Fitting a minibinder to an anti-sigma factor antagonist

A histidine, set in a loop among charged neighbours, is the most distinctive residue of this site on an anti-sigma factor antagonist from Sphaerisporangium. Beside the loops lie helices bearing leucines, isoleucines and valines. The binder has 71 residues and meets this surface with its first and second helices. All structures and binding outcomes here come from computation, and none has been measured.

Target sequence: MQFGADPQMGLVVSSEVRQNAIVVEAQGELDHRTAPLLRDELSRVWSAPGITAVILDFSAVTFCDSVGLSELIAALRRSEATGRALMISGVQGTLLRVLTITGLRKAFDTYETTGEAMLSVRATLSGIDDAATVEGTPSLDPAAAEDTPPPDPAATEPAPQV

Starting binder: MSPEERRRRIRELAEFLIPSLRRYVARYGRESAEEFARLTLKAFRSIFSFLGEDYREIYRAVAEEFIRRLR

Predicted starting complex, target first:
């Protein structure tokens, strides 16, 4: 049941490599029953070599509860531990509401569309020269939540956005 | 966080959770509501702990408000 990937179970997750980023698309409801599907896909994604960014395309996410949010927090911790950027696109409806209510809105790099997030990825690659690569992000100390040694932080800098 | 902001946050979280609880109860029965409440508290504890603040009292207040609205 949990990993049966039954579309009737409410969430479908898939991923696609684009340049040095992986786009992870989620469709449906992200809740306590379906959150493991996202967790499993992200586990594979965080293991991929040569990736500097992960974009979660949540434009088709129609519902999100607190357990679903905890998986997003786990992803953010993994992003900090690996030095790879984490971006979320398509934050609207229920997801936007819960991020706002919980106060998590500021912890994530959010974009209206995946295309806009990809522009940020490309801008970071183009601006690898020493110009203004550090931004006063609302950075989180990558907690020792997982003691996960990043395979190679490579010179990945946070996006030049906010 | 000011006490007024804290009270508003608690109310908003509880109101956000009511539709989730109703959906859970409709799918799994009313006797599972306590389990859903425990899962929700665990998730919120993780979220607020991640934000670097001690929100234990907020979690308790949300759980109590949530259960009160289960009627």
């Amino acid at each position: 049941m949990q990993f049966g990937a039954d579309p009737q179970m409410g969430l479908v997750v898939s991923s696609e490599v684009r340049q040095n980023a992986i786009v992870v698309e989620a469709q449906g409801e992200l809740d306590h029953r379906t959150a493991p599907l996202l967790r499993d896909e992200l586990s594979r994604v965080w293991s991929a070599p040569g990736i500097t960014a992960v974009i979660l395309d949540f434009s088709a996410v129609t519902f999100c509860d607190s357990v679903g949010l905890s998986e997003l927090i786990a992803a953010l911790r993994r992003s900090e531990a690996t030095g790879r950027a984490l971006m979320i696109s398509g934050v609207q409806g229920t997801l936007l509401r819960v991020l706002t209510i919980t106060g998590l809105r500021k912890a994530f790099d959010t974009y209206e569309t995946t295309g806009e997030a990809m522009l940020s990825v490309r801008a970071t690659l183009s601006g690898i020269d020493d110009a203004a690569t550090v931004e006063g992000t609302p950075s989180l100390d990558p907690a020792a939540a997982e003691d996960t040694p990043p395979p190679d932080p490579a010179a990945t800098e946070p996006a030049p956005q906010v | 966080m000011s006490p007024e902001e804290r009270r508003r946050r608690i109310r908003e979280l509880a109101e956000f959770l009511i539709p989730s609880l109703r959906r859970y109860v409709a799918r799994y029965g009313r006797e599972s509501a306590e389990e859903f409440a425990r899962l929700t508290l665990k998730a919120f504890r993780s979220i607020f702990s991640f934000l670097g603040e001690d929100y234990r009292e907020i979690y308790r207040a949300v759980a109590e408000e949530f259960i009160r609205r289960l009627r």

Every edit is in the binder, and each mutant is built on and compared with the running best, initially the starting design.

Problem: What does E12I/R23Y/F50W, spanning both helices, do to binding?

Solution: It is predicted to weaken binding. Beforehand, the binder's Glu12 lies against the target's Ile101, Arg23 forms a salt bridge with the target's Glu29, and Phe50 rests on the target's Ile73, Leu76 and Arg77. The mutant cannot be placed reliably. Lost charge pairing or an oversized ring could contribute, but the edits cannot be judged separately.

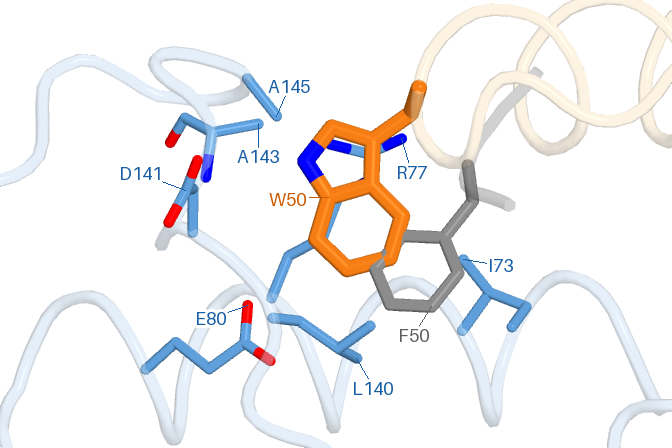
F50W overlaid on the earlier pose near the target's Ile73, Arg77 and Glu80, with the old side chain gray, the new one orange and target residues blue. Throughout, dashed lines are the polar contacts of just the one model drawn; the description keeps to bonds found in a majority of the models.

Problem: How does R9I, early in the first helix, compare?

Solution: Predicted affinity is essentially unchanged, and the edit is not kept. Arg9 hydrogen-bonds to the target's backbone at Ile101 and Thr102, whereas isoleucine simply leans on Ile101. The binder's Leu51 also reaches the target's Thr102, so nonpolar contact may offset the lost bonds.

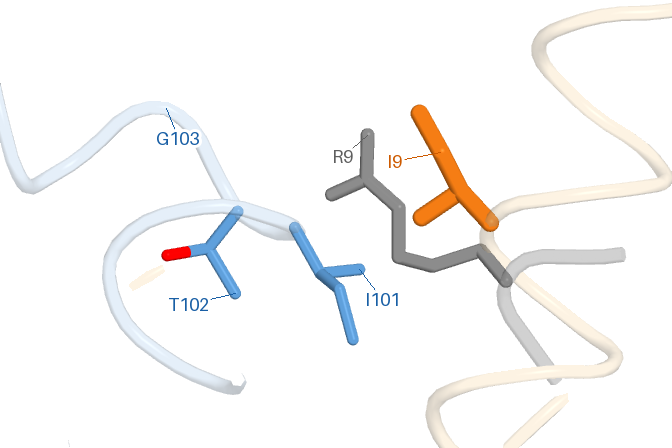
R9I beside the target's Ile101, Thr102 and Gly103.

Problem: What follows from F44T in the second helix?

Solution: The edit is predicted to impair binding. Phe44 sits against the target's Ser66, and with threonine no dependable complex emerges. A small, polar, beta-branched residue is probably a poor substitute for a ring within a helix.

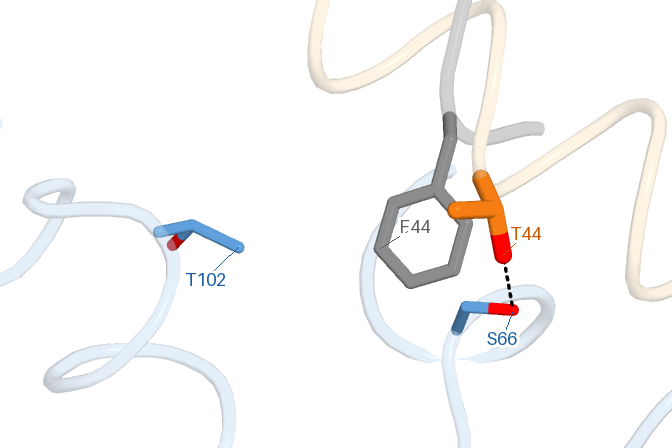
F44T near the target's Ser66 and Thr102.

Problem: How does the combination E12D/L13I/F50Y fare?

Solution: Predicted affinity increases greatly, and this mutant becomes the running best. Asp12 and Ile13 touch the target's Ile101, as their predecessors do. Tyr50 keeps the ring against the target's Ile73, Leu76 and Arg77, reaches Leu104 and adds a hydrogen bond to Glu80. Elsewhere, the binder's Glu15 pairs with the target's Arg97, while Phe44 leaves the target's Ser66. Tyrosine suits a greasy patch with an acidic rim, though the gain belongs to the edits together.

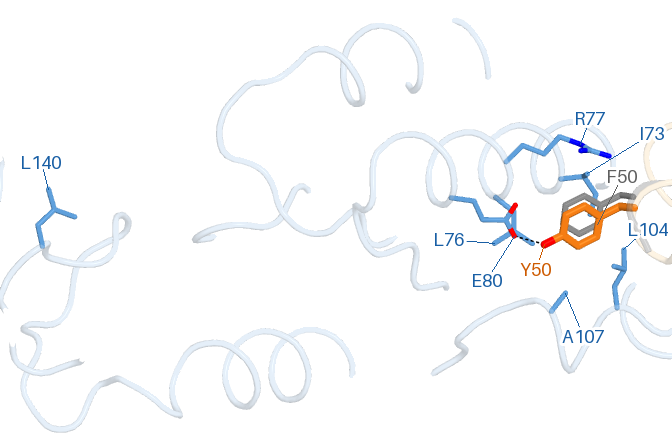
F50Y among the target's Ile73, Leu76, Arg77, Glu80 and Leu104.

Problem: What happens with Y50L at that same position?

Solution: Leucine is predicted to weaken binding sharply. It has neither the flat ring that covers the target's Ile73 and Leu76 nor the hydroxyl that reaches Glu80, and the binder's placement becomes uncertain. Hydrophobicity alone appears insufficient here.

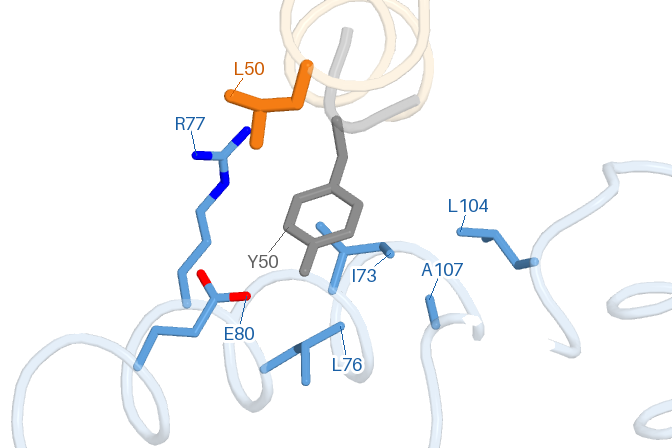
Y50L overlaid on the earlier pose by the target's Ile73, Leu76 and Glu80.

Problem: Does R27K, exchanging one positive side chain for another late in the first helix, matter?

Solution: It is predicted to strengthen binding and joins the running best. Arg27 lies against the target's Arg33, a like charge, whereas Lys27 forms salt bridges with the target's Glu29 and Asp31. The binder's Tyr24 gains a hydrogen bond to Arg33, although Glu15 loses its partner, the target's Arg97. Better charge matching along this loop is a plausible cause.

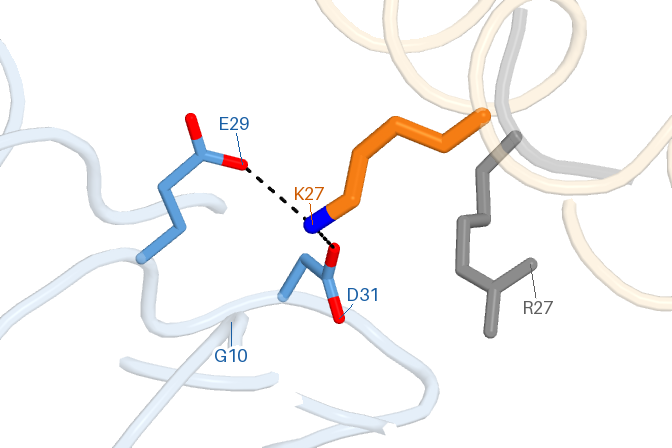
R27K with the target's Glu29 and Asp31, the old binder overlaid on the new pose.

Problem: What is the effect of trimming a first-helix side chain with I13V?

Solution: Predicted affinity decreases steeply. Valine still touches the target's Ile101, so local contacts do not explain the drop. Farther away, the binder's Glu35 and Phe36 lose bonds to the target's Arg33 and His32, respectively, which suggests a shift in seating.

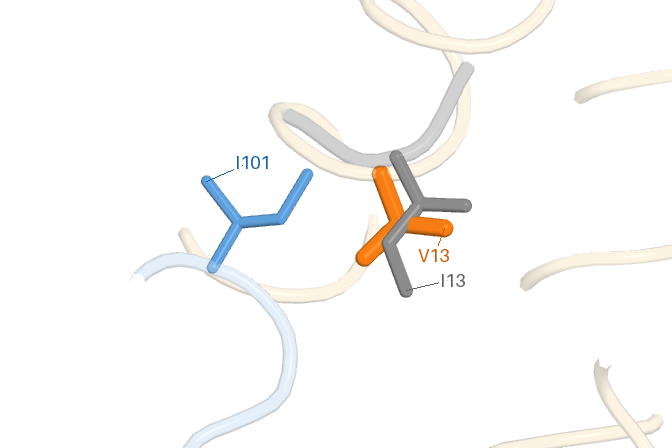
I13V next to the target's Ile101.

Problem: What does the charge reversal E35R do in the second helix?

Solution: It is predicted to diminish binding greatly. Glu35 forms a salt bridge with the target's Arg33, while arginine finds no lasting partner. The binder's Tyr24 also loses Arg33, and Lys27 loses the target's Asp31. Repulsion between the arginines may unsettle this loop contact.

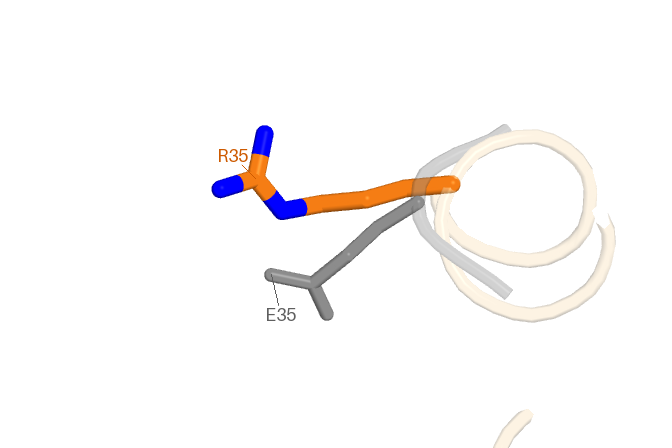
E35R, with the old binder overlaid on the new pose and no target residue near enough to draw.

Problem: How does T40A/I47V/S49G, shrinking side chains along the second helix, turn out?

Solution: A large decrease in affinity is predicted. Ala40 cannot make the hydrogen bond from Thr40 to the target's His32. Val47 keeps the target's Leu69 and meets Leu104, but gives up Ser66, Ser70 and Thr102. Gly49, like serine, only grazes the target's Arg77, and glycine tends to loosen helices. Any of these edits could contribute.

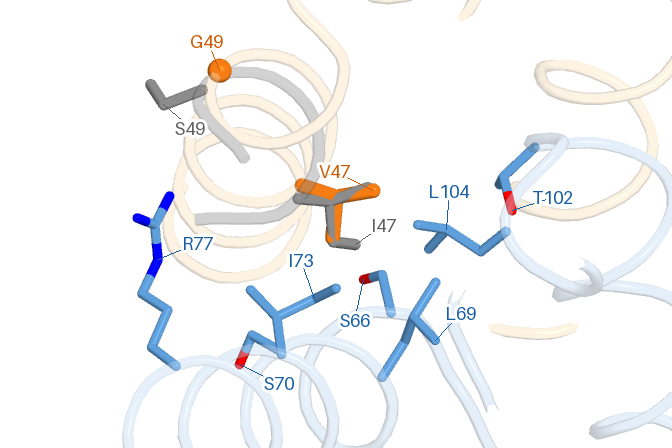
I47V and S49G near the target's Ser66, Leu69, Arg77 and Leu104.

Problem: What comes of making both helices more polar with I13E/L17E/F48Y?

Solution: Predicted binding stays about level, and the edits are not carried forward. Glu17 hydrogen-bonds to the target's Ser66, which leucine only brushes, but sits near the like-charged Asp65. Glu13 hardly reaches the target's Ile101, and Tyr48 loses the contact of Phe48 with the target's Thr102. The binder's Ser20 gains a hydrogen bond to Asp65 while Lys27 loses its salt bridges, so gains and losses may cancel.

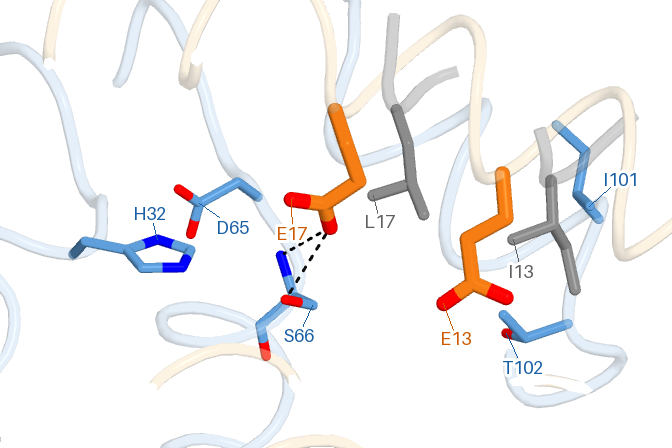
L17E and I13E near the target's Asp65, Ser66, Ile101 and Thr102.

Problem: How does the second helix respond to F36I?

Solution: The edit is predicted to impair binding severely. Phe36 rests on the target's His32 and shares a backbone hydrogen bond with it, while the isoleucine mutant has no trustworthy placement. A flat ring probably fits the histidine better than a branched chain does.

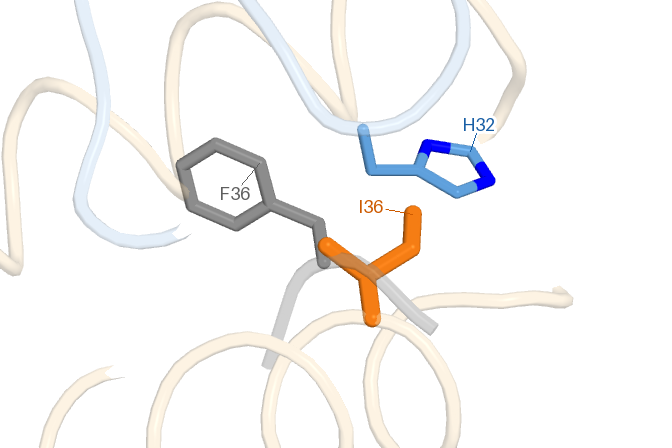
F36I beside the target's His32.

Problem: What does D12P/Y28W/I47V do across both helices?

Solution: Predicted affinity decreases markedly. In the running best, Asp12 touches the target's Ile101, Tyr28 hydrogen-bonds to the target's Asp31, and Ile47 lies on the target's Leu69 and its neighbours. The mutant's contacts are too uncertain to read. Proline can disrupt a helix and tryptophan lacks tyrosine's hydroxyl, but no edit is isolated.

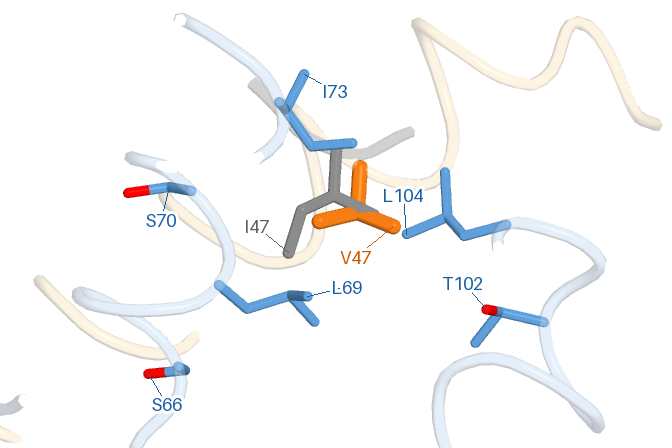
I47V amid the target's Ser66, Leu69, Ser70 and Thr102.

Problem: What about F36Y, which adds a hydroxyl to the ring?

Solution: It is predicted to weaken binding substantially. Tyr36 stays on the target's His32 and gains a hydrogen bond to Asp65, but the backbone bond to His32 disappears. The binder's Lys27 and Tyr28 both lose the target's Asp31. Accommodating the hydroxyl may pull the loop contacts out of alignment.

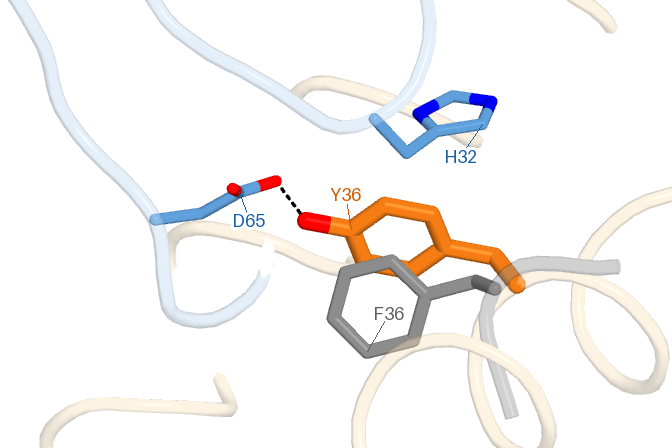
F36Y with the target's His32 and Asp65.

Problem: What is the result of enlarging a first-helix ring with F16W?

Solution: Tryptophan is predicted to boost binding, and this mutant is the new running best. Like Phe16, Trp16 covers the target's Asp65, Val98 and Ile101, but it trades Thr94 and Arg97 for Ser66 and Thr102 and hydrogen-bonds to the backbone of Cys64. A broad ring with its own donor seems to suit this junction of loop and helix. The gain comes despite the binder's Tyr24 and Lys27 losing the target's Arg33 and Glu29, respectively.

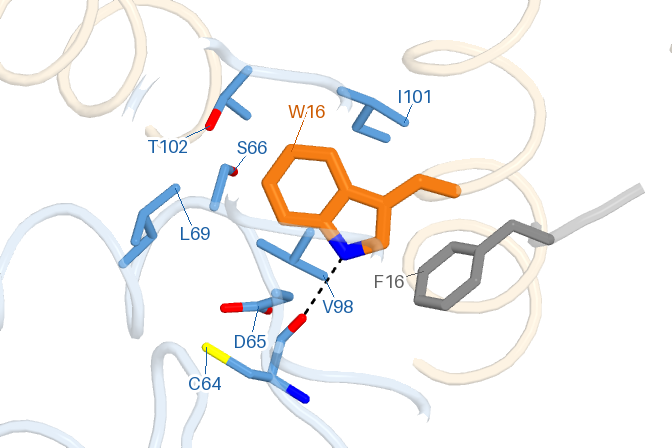
F16W among the target's Cys64, Asp65, Ser66, Val98 and Ile101.

Problem: Does I47L, moving a branch point in the second helix, make a difference?

Solution: It is predicted to diminish binding considerably. Both isomers touch the target's Leu69 and Leu104, but leucine leaves Ser66 for Ile73 and Thr102. These contacts alone do not account for the loss, and exact shape may matter.

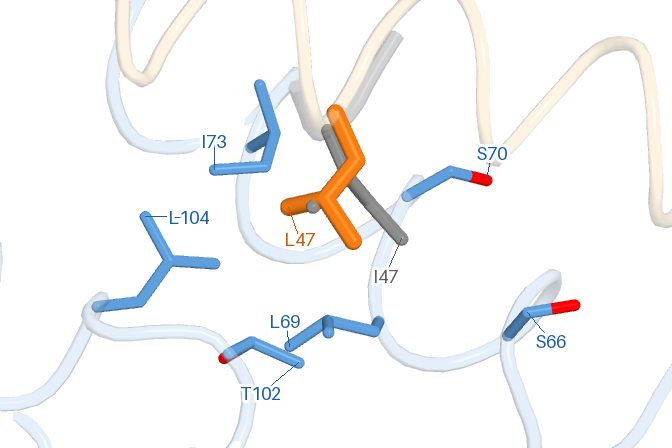
I47L near the target's Ser66, Leu69, Ile73 and Leu104.

Problem: How does F44L, exchanging a ring for a nonpolar chain, perform?

Solution: Predicted affinity decreases a great deal. Leucine scarcely reaches the target's Ser66, and the binder's Phe48 and Leu51 lose the target's Thr102 and Gly103, respectively. Since threonine also fares poorly, the ring's bulk may help position the second helix.

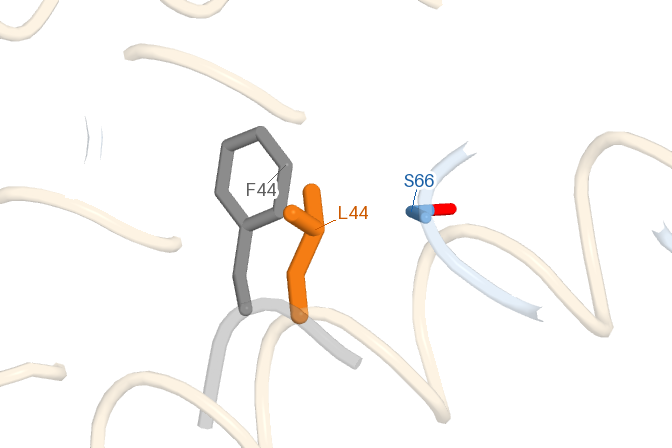
F44L facing the target's Ser66.

Problem: What does F44Y/F48N/L51F do along that helix?

Solution: The combination is predicted to impair binding heavily. The original residues form a nonpolar strip, with Phe44 on the target's Ser66, Phe48 on its Thr102, and Leu51 on its Gly103 and Leu104. The mutant yields no convincing complex. Added polarity or crowding could be responsible, and the edits remain entangled.

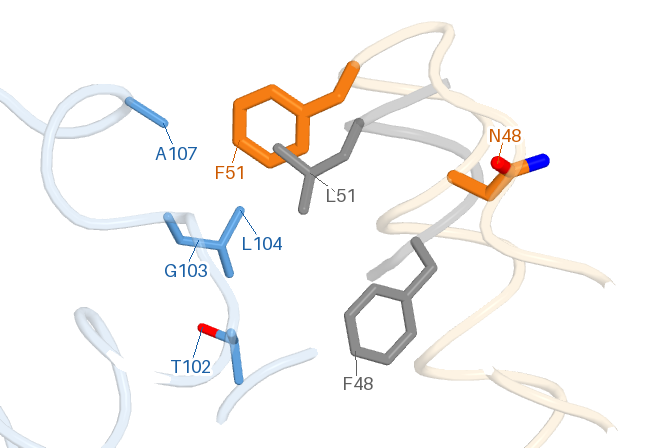
L51F and F48N by the target's Thr102, Gly103 and Leu104.

Problem: What changes when S46R lengthens a second-helix side chain?

Solution: Predicted affinity holds roughly steady, so Ser46 stays. Serine only skims the target, while arginine lies along the target's Ile73 and Ala74, hydrogen-bonds to the Ser70 backbone and pairs with Glu71. The cost of ordering a long, flexible side chain may offset these contacts.

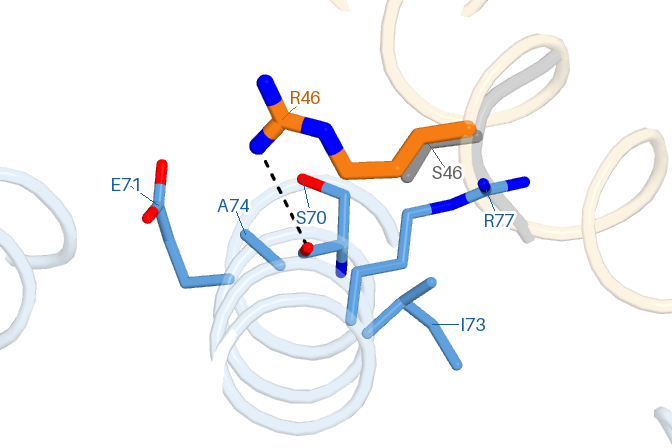
S46R alongside the target's Ser70, Glu71, Ile73 and Ala74.

Problem: How does R9S/Y28I/F44T, spread over both helices, compare?

Solution: It is predicted to weaken binding greatly. The edits remove the arginine that bonds to the target's Ile101 and Thr102 backbone, along with the rings on its Arg33 and Ser66, and no reliable pose remains. F44T is unfavorable alone in an earlier design, but its share here is unknown.

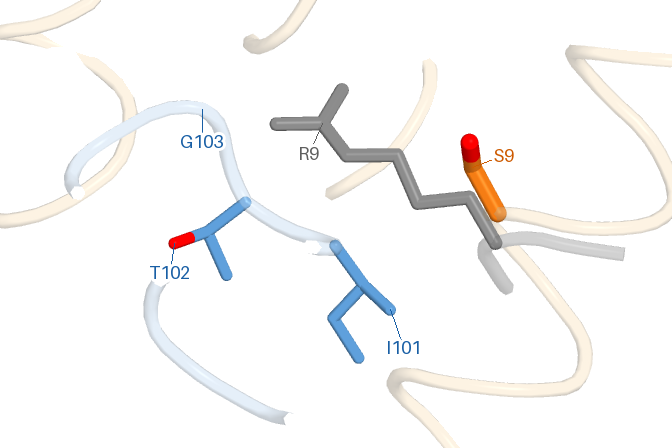
R9S near the target's Ile101, Thr102 and Gly103.

The best design overall carries E12D/L13I/F16W/R27K/F50Y. It has a confidently modelled interface and is predicted to bind far more strongly than the start.

Final binder: MSPEERRRRIRDIAEWLIPSLRRYVAKYGRESAEEFARLTLKAFRSIFSYLGEDYREIYRAVAEEFIRRLR

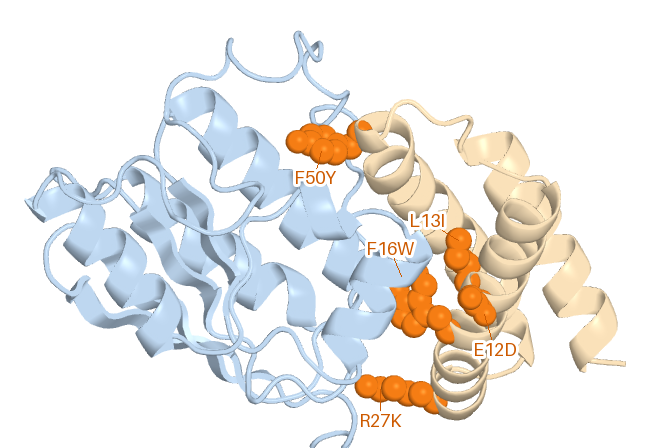
The final complex, with the target pale blue, the binder pale orange and side chains that differ from the start as orange spheres.

For this target, the predictions favor closely fitted rings and nonpolar side chains, edged with suitable polar groups. Binder position 16 does best with tryptophan, spanning the target's Cys64 backbone, Val98 and Ile101. Position 50 suits tyrosine, covering the target's Ile73 and Leu76 while reaching Glu80. The binder's phenylalanines at 36 and 44 and isoleucine at 47 are preferred to every replacement tried. Near the target's charged loop, the predictions favor glutamate at binder position 35 and lysine over arginine at 27, although the lysine's salt bridges are absent from the final model, where it rests on the target's Arg33.

The predictions disfavor positive charge at binder position 35, valine at 13, smaller side chains at 44, and leucine at 47 or 50. Positions 9 and 46 appear more forgiving. An extra hydrogen bond or salt bridge does not by itself raise predicted affinity, and it is best avoided if it displaces neighbouring contacts.